# Shaping a minibinder against a Lactobacillus winged helix-turn-helix protein

The binder covers a largely hydrophobic surface on a winged helix-turn-helix domain-containing protein from Lactobacillus. This surface runs along the target's leucine-rich N-terminal helix, across a short polar loop, and onto an aromatic patch shared with a helix near the C-terminus.

Target sequence: MSLVSILLNKLLIFFSNKNTIRYTKIFSNLSKQDKKFVLAMAQSSNERVTIKEIREKLNQPSNFIANYRRRLLDDRIIKATNYGEVAFTLPFFKEYILQQYRFEQKMDY

The starting design is a 79-residue minibinder that meets the target with its helices 1 and 3.

Starting sequence: SNLSPEEQEEVYRRRFKGLTKRFLAAHSNGDKEEMRRVIDEVQSALDEVKNDPNAAFYAELIFMGEELLAAMRIALAEA

A model of the two together, with the target as the first chain:
Amino acid sequence: MSLVSILLNKLLIFFSNKNTIRYTKIFSNLSKQDKKFVLAMAQSSNERVTIKEIREKLNQPSNFIANYRRRLLDDRIIKATNYGEVAFTLPFFKEYILQQYRFEQKMDY
Amino acid sequence: SNLSPEEQEEVYRRRFKGLTKRFLAAHSNGDKEEMRRVIDEVQSALDEVKNDPNAAFYAELIFMGEELLAAMRIALAEA
């Protein structure tokens, strides 16, 4: 199955699901710091992102990073994939976050 | 129409679902003309959502519709 066929089937699932989680509501309800956490994840070249990489991008103490991680896990926005690694649970959420980040940068301008 | 934004979103979702199914069938059959017709219909459907007075309510649907168009155009180019 080609990459584009995989993408089309994932989109078919999105449009078929009456209980689809609303990305706009999820993103707008994130705290400023939780938005920074998911943005750091989205900017990574890896689908599985280490907490080390996130901490380095955010330049914040480990206890603050752990609090953001816990909230995002509890809300099921991210999942633990291995010790010290996280990934998004929601299809295309990385791309959605990057789009929203570019929008917010323009509004700051 | 007298639909709530939630009910109207369901109508839009069903249309994108049907168009995606139609595209997948056309792609499987190698029917490039049908693939192109579906792409045009998806563009029209997406424009309709963007012009809806409640477009802000449908922001995620619009985003996913844009992703759908991009994927369909790649599939057509590779077919």

All structures and binding outcomes here are computer predictions, not measurements. Each mutant is built on, and compared with, the best design so far, called the current lead.

## The aromatic patch and the area around target L8

E60→F, in the binder's helix 3, is predicted to boost binding. The glutamate lies against target R22 and Y23 and hydrogen-bonds to the Y23 backbone, whereas the phenylalanine packs against target F14, Y23, E95 and Y96. A ring probably suits these aromatic neighbors better than a carboxylate, especially with the acidic E95 nearby. Helix 1 adjusts too: binder E9 trades its salt bridge with target R22 for contact with I21, and binder R13 moves its backbone hydrogen bond from target F14 to F15. This mutant becomes the current lead.

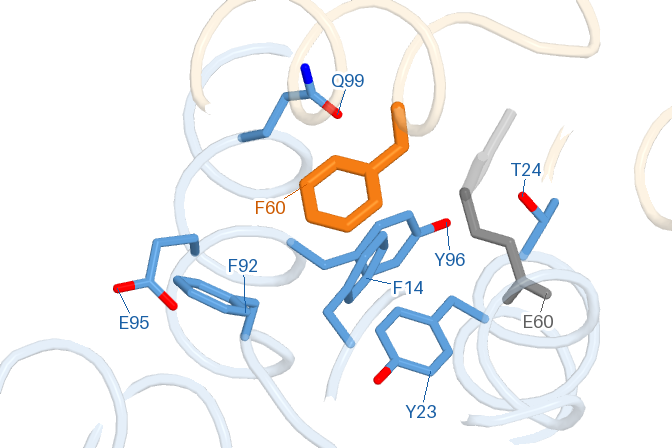
E60→F among target F14, Y23, E95 and Y96, with the old side chain gray, the new one orange and target residues blue. The close-ups each come from a single predicted structure, whose polar contacts are dashed; the text follows the consensus of the predictions, so the two can differ.

With F23→M + A75→E, predicted affinity stays about level. In helix 1, the methionine only grazes target L8, which the phenylalanine packs against. In helix 3, the glutamate gives up alanine's contact with target V4, but reaches L8 and hydrogen-bonds to S5. Gains and losses may cancel, and neither edit is kept.

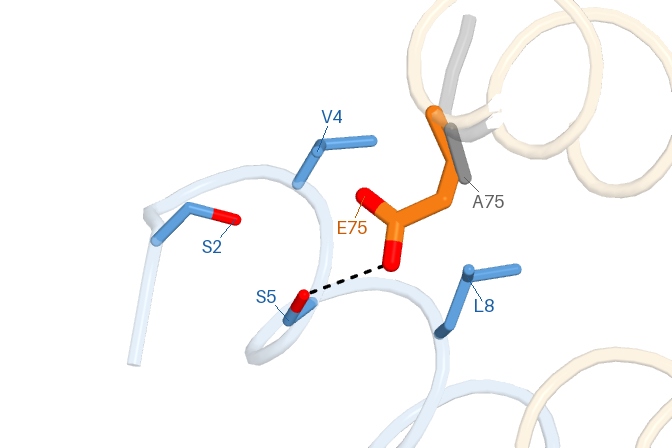
A75→E beside target V4, S5 and L8.

F23→Q + L24→V also makes little difference to predicted binding. The glutamine scarcely reaches target L8, and the shorter valine keeps L8 but loses the leucine's contact with L12. Binder K21 and A71 slip off target L12 and L8, respectively. This stretch of helix 1 seems to tolerate thinner packing, but the current lead stays as it is.

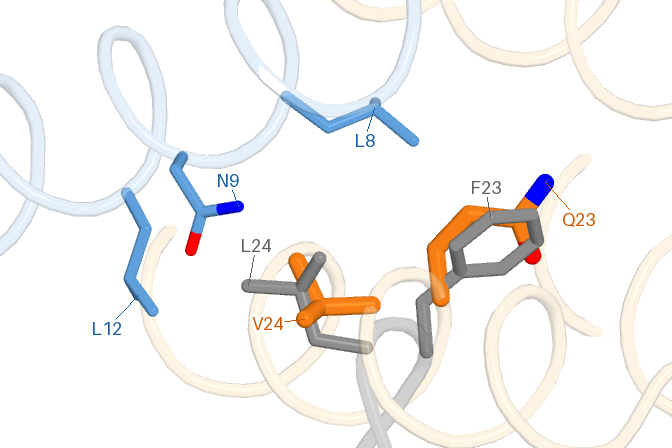
F23→Q + L24→V facing target L8, N9 and L12.

## The middle of the binder's helix 3

The predicted effect of E67→L is positive. The glutamate only brushes target L11, while the leucine settles against both L7 and L11. Better packing could explain the gain, as could removing a negative charge from beside a nonpolar surface. L67 joins F60 in the current lead.

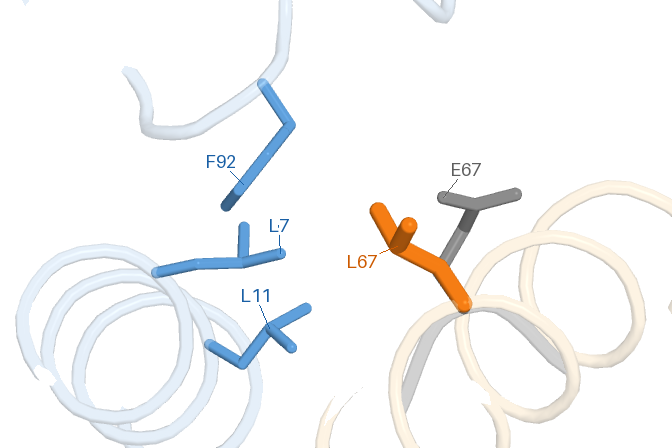
E67→L next to target L7, L11 and F92.

F60→L comes out behind in the prediction. Leucine still touches target F14, Y23 and Y96 but no longer reaches E95, and a new contact between binder M64 and target L11 does not make up the difference. Being hydrophobic is apparently only part of the job here, since a broad, flat ring likely fills the patch better. F60 stays.

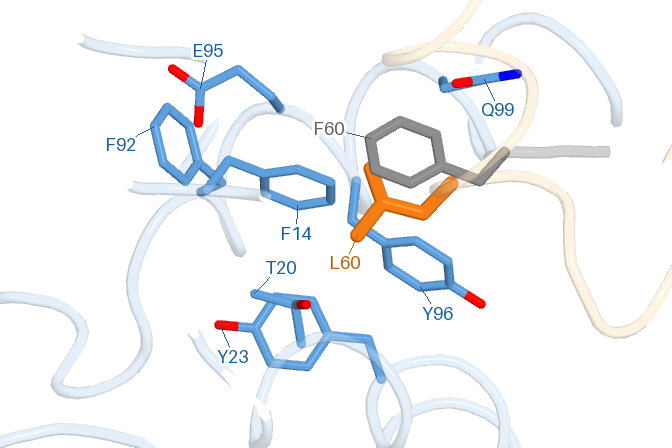
F60→L among target F14, Y23, E95 and Y96.

## Helix 1 at the target's polar loop

E9→M leaves predicted affinity essentially unchanged. The glutamate rests on target I21, and the methionine extends that contact to target T20. Small additions appear elsewhere, including binder E10 against target K18. Extra nonpolar contact alone does not seem to be worth much at this position, and the edit is dropped.

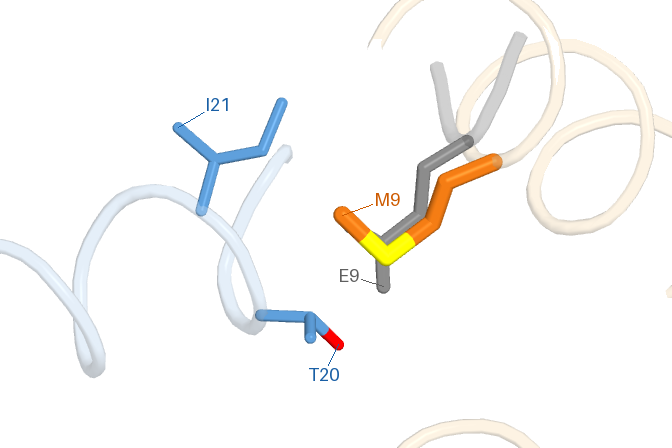
E9→M beside target T20 and I21.

R13→W + H27→N is predicted to diminish binding. Tryptophan keeps the arginine's hydrogen bond to the target F15 backbone and its packing on F15, N17, K18 and I21, while adding contact with S16 and a hydrogen bond to target T20. Asparagine loses the histidine's faint touch on target S5. Elsewhere, binder E9, F60 and L61 lose hold of target I21, E95 and F15, respectively. The bulky ring may be displacing its neighbors, though the paired edits cannot be judged separately. Both are discarded.

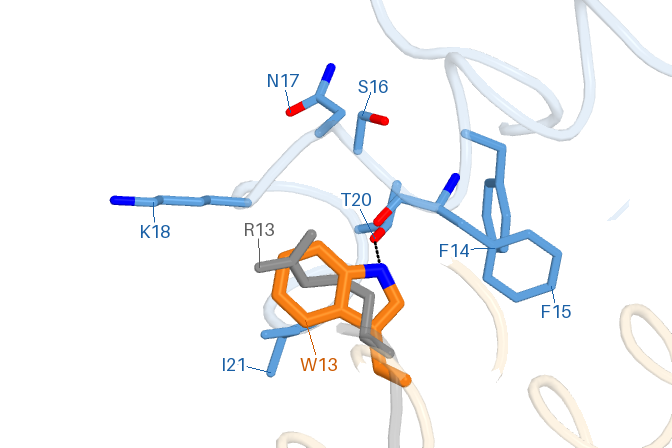
R13→W against target F15, S16, N17, K18, T20 and I21.

## Along the target's N-terminal helix

For A75→L, the prediction is roughly neutral. Near the end of helix 3, the larger side chain exchanges alanine's contact with target V4 for one with L8. That looks like an even trade between nonpolar partners, so A75 remains.

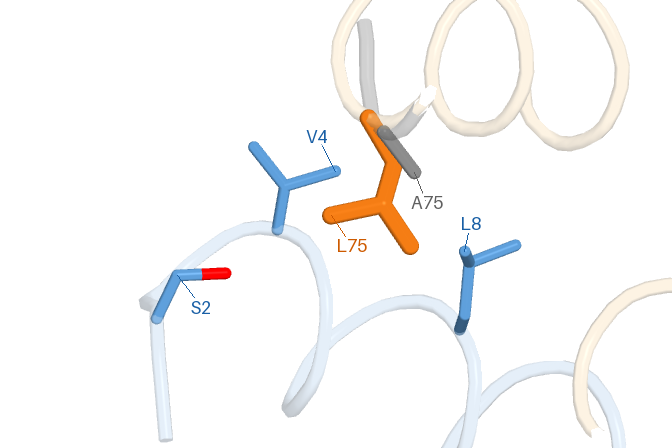
A75→L near target V4 and L8.

H27→K neither raises nor lowers predicted affinity appreciably. Lysine turns the histidine's marginal contact with target S5 into a hydrogen bond. At the rim of an interface, water competes for such bonds, which may be why this one adds so little. The edit is not kept.

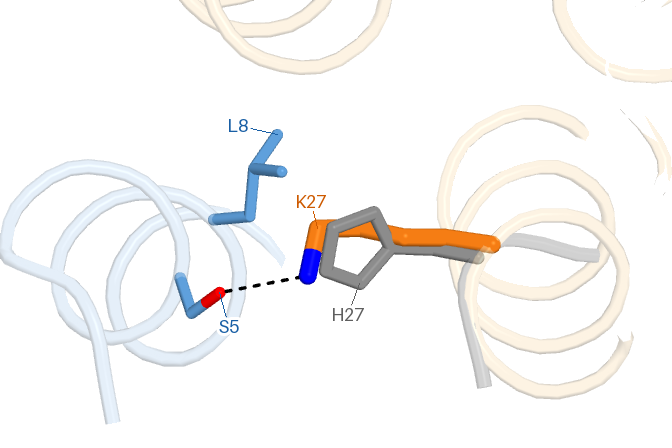
H27→K near target S5 and L8.

Predicted affinity falls with L68→G. The leucine, in helix 3, packs against target L11 and F15, while glycine makes only glancing contact with L8 and L11. Binder M72 and L24 pick up target L8 and N9, but binder K21 and A75 lose L12 and V4. Removing the side chain probably leaves a hole in the hydrophobic center, and glycine also tends to destabilize helices. The current lead keeps L68.

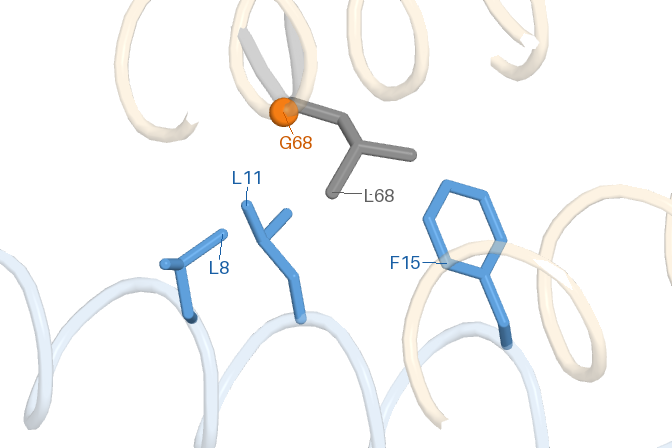
L68→G opposite target L8, L11 and F15.

## The target-facing side of helix 1

E9→Y comes out ahead in the prediction. Where glutamate only packs on target I21, tyrosine lies against target T20 and I21 and hydrogen-bonds to both T20 and the I21 backbone. Binder E6 also comes into contact with I21. Methionine covers the same residues without benefit, so the gain plausibly comes from pairing a rigid ring with a hydrogen-bonding hydroxyl. Y9 is carried into the current lead.

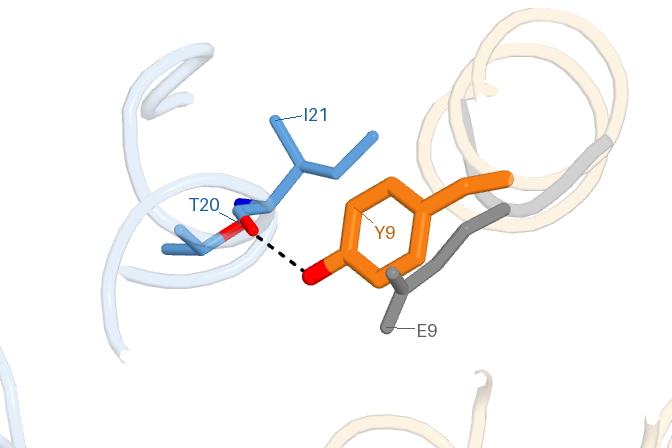
E9→Y beside target T20 and I21.

The predicted effect of F16→V is negative. Both side chains pack on target F15, so the contact partners alone do not explain the loss. Valine may cover less of the target's ring, and its branched shape is less favorable in a helix. F16 is retained.

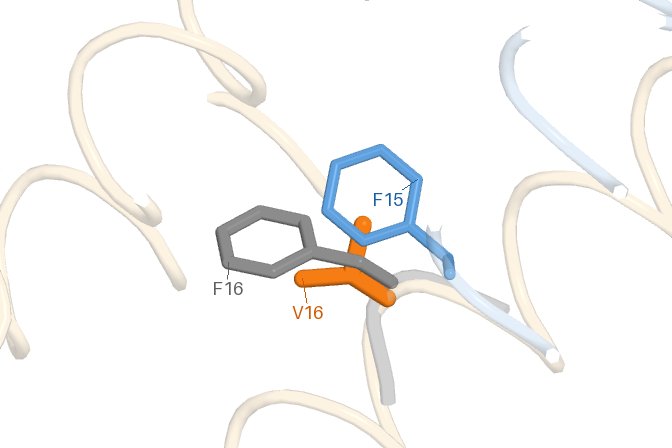
F16→V against target F15.

H27→Y comes out about even in the prediction. Tyrosine rests on target S5 more fully than histidine does, and binder L24 gains contact with target N9. As with lysine, closer contact with this small polar residue appears to count for little. H27 stays.

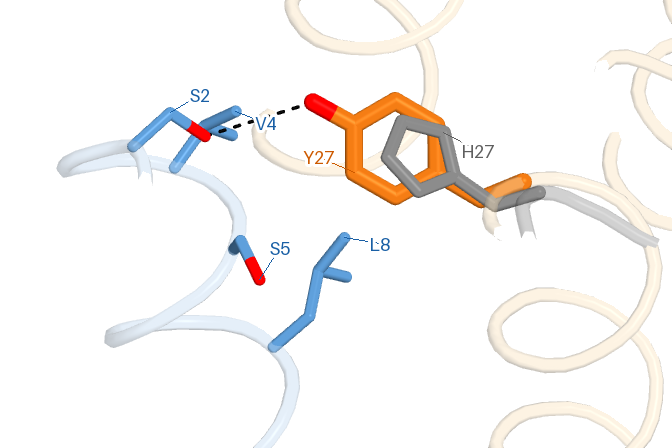
H27→Y near target V4, S5 and L8.

## Helix 3 over target V4, L7 and L11

E78→D has no clear effect on predicted binding. The glutamate, at the binder's C-terminal tip, only skims target V4, and the shorter aspartate has no lasting contact with the target. There seems to be little to lose here, and the current lead is unchanged.

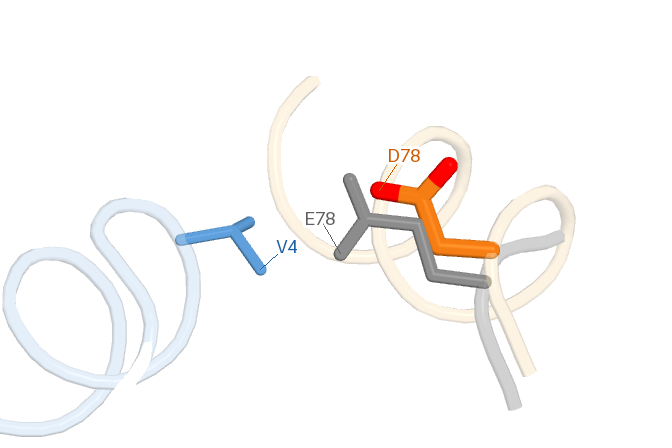
E78→D near target V4.

Predicted affinity also holds steady with E78→M. Methionine removes the charge and could in principle pack against a valine, yet it grazes target V4 just as glutamate does. The position is probably too peripheral to make use of a nonpolar side chain, and the edit is set aside.

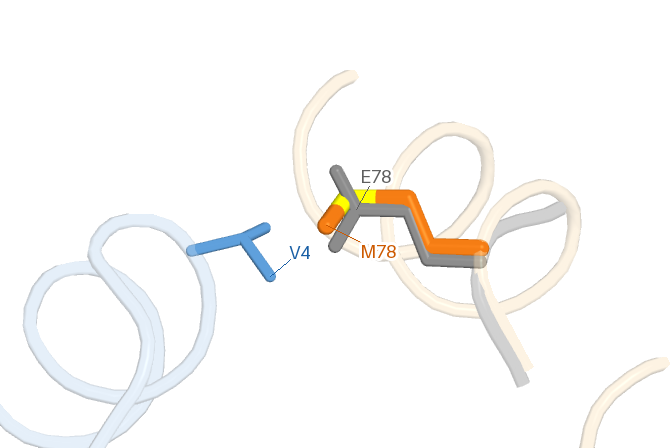
E78→M near target V4.

A71→E is predicted to bind about as well as the current lead. Glutamate keeps alanine's contacts with target L7 and L8 and adds L11, presumably through the nonpolar part of its side chain. Binder L24 gains target N9, while binder L67 loses L7 and A75 loses V4. The contacts seem to be redistributed without net benefit, so A71 remains.

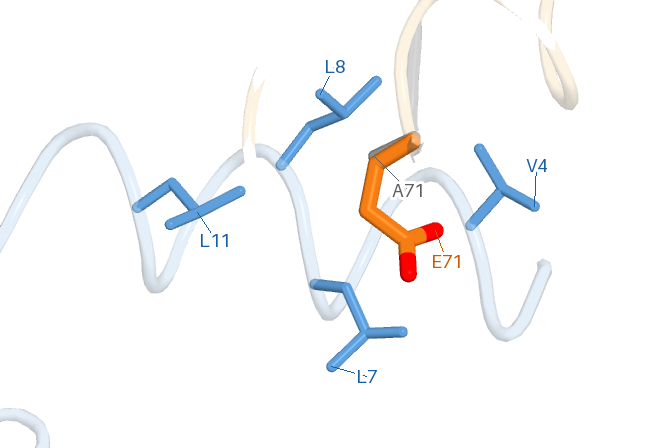
A71→E alongside target V4, L7, L8 and L11.

With L67→K + E78→Q, predicted affinity rises. Lysine keeps the leucine's contact with target L11 but loses L7, and glutamine touches target V4 as lightly as glutamate does, so packing does not account for the gain. Lysine's long carbon chain can lie on a leucine while its charge stays in water, and together the edits make the binder less negative, which may help. The neutral results at position 78 hint at a role for K67, but neither edit is tested alone. Both are kept.

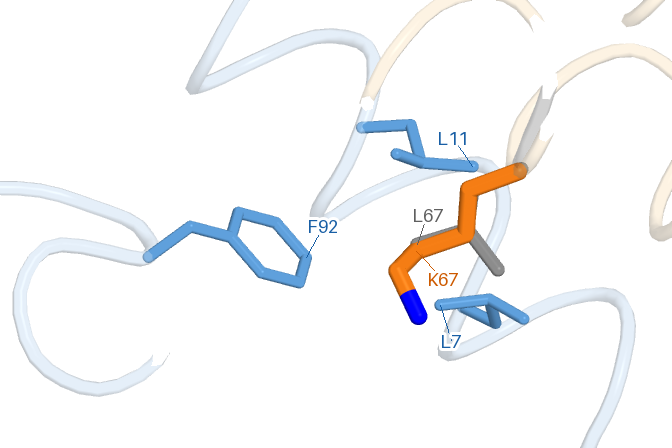
L67→K next to target L7, L11 and F92.

## What this target wants from a binder

The best design overall carries E9→Y + E60→F + E67→K + E78→Q relative to the start. Its predicted binding is far better than that of the starting design, and its interface is modelled with confidence.

Final sequence: SNLSPEEQYEVYRRRFKGLTKRFLAAHSNGDKEEMRRVIDEVQSALDEVKNDPNAAFYAFLIFMGEKLLAAMRIALAQA

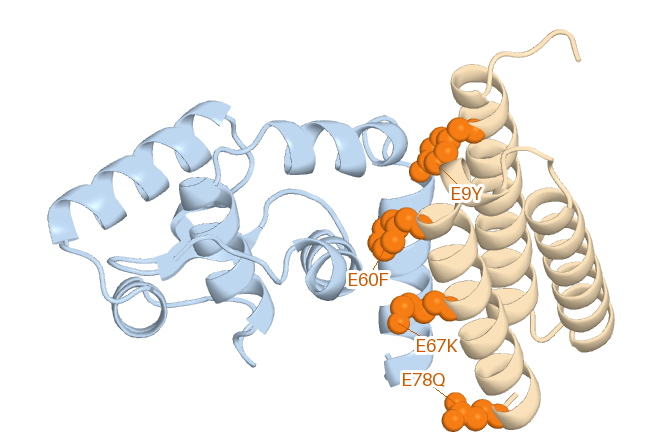
The whole final complex, with the target pale blue, the binder pale orange and the side chains that differ from the start as orange spheres.

The predictions favor a well-filled hydrophobic center around target L11, F14 and F15. Binder position 60 does best with an aromatic ring reaching target F14, Y23, E95 and Y96, with phenylalanine ahead of both glutamate and leucine. Binder F16 on target F15, and L68 on target L11 and F15, should keep their bulk. Binder L61 and M64 also pack into this center, although neither is varied.

Near the target's loop, the predictions favor side chains that both pack and hydrogen-bond. Tyrosine at binder position 9 does this with target T20 and I21. Binder R13, bonded to the target F15 backbone, is sensible to keep, though the evidence against tryptophan comes from a paired edit. At binder position 67, the preference seems to be for a side chain that lies on target L11 without a negative charge: leucine improves on glutamate, and lysine, together with Q78, does better still.

Binder positions 23, 24, 27, 71, 75 and 78, facing the early turns of the target's N-terminal helix, appear tolerant, and added contacts there bring no clear predicted gain. What the predictions advise against is shrinking the central side chains at 16, 60 and 68, or placing glutamate at 60 or 67.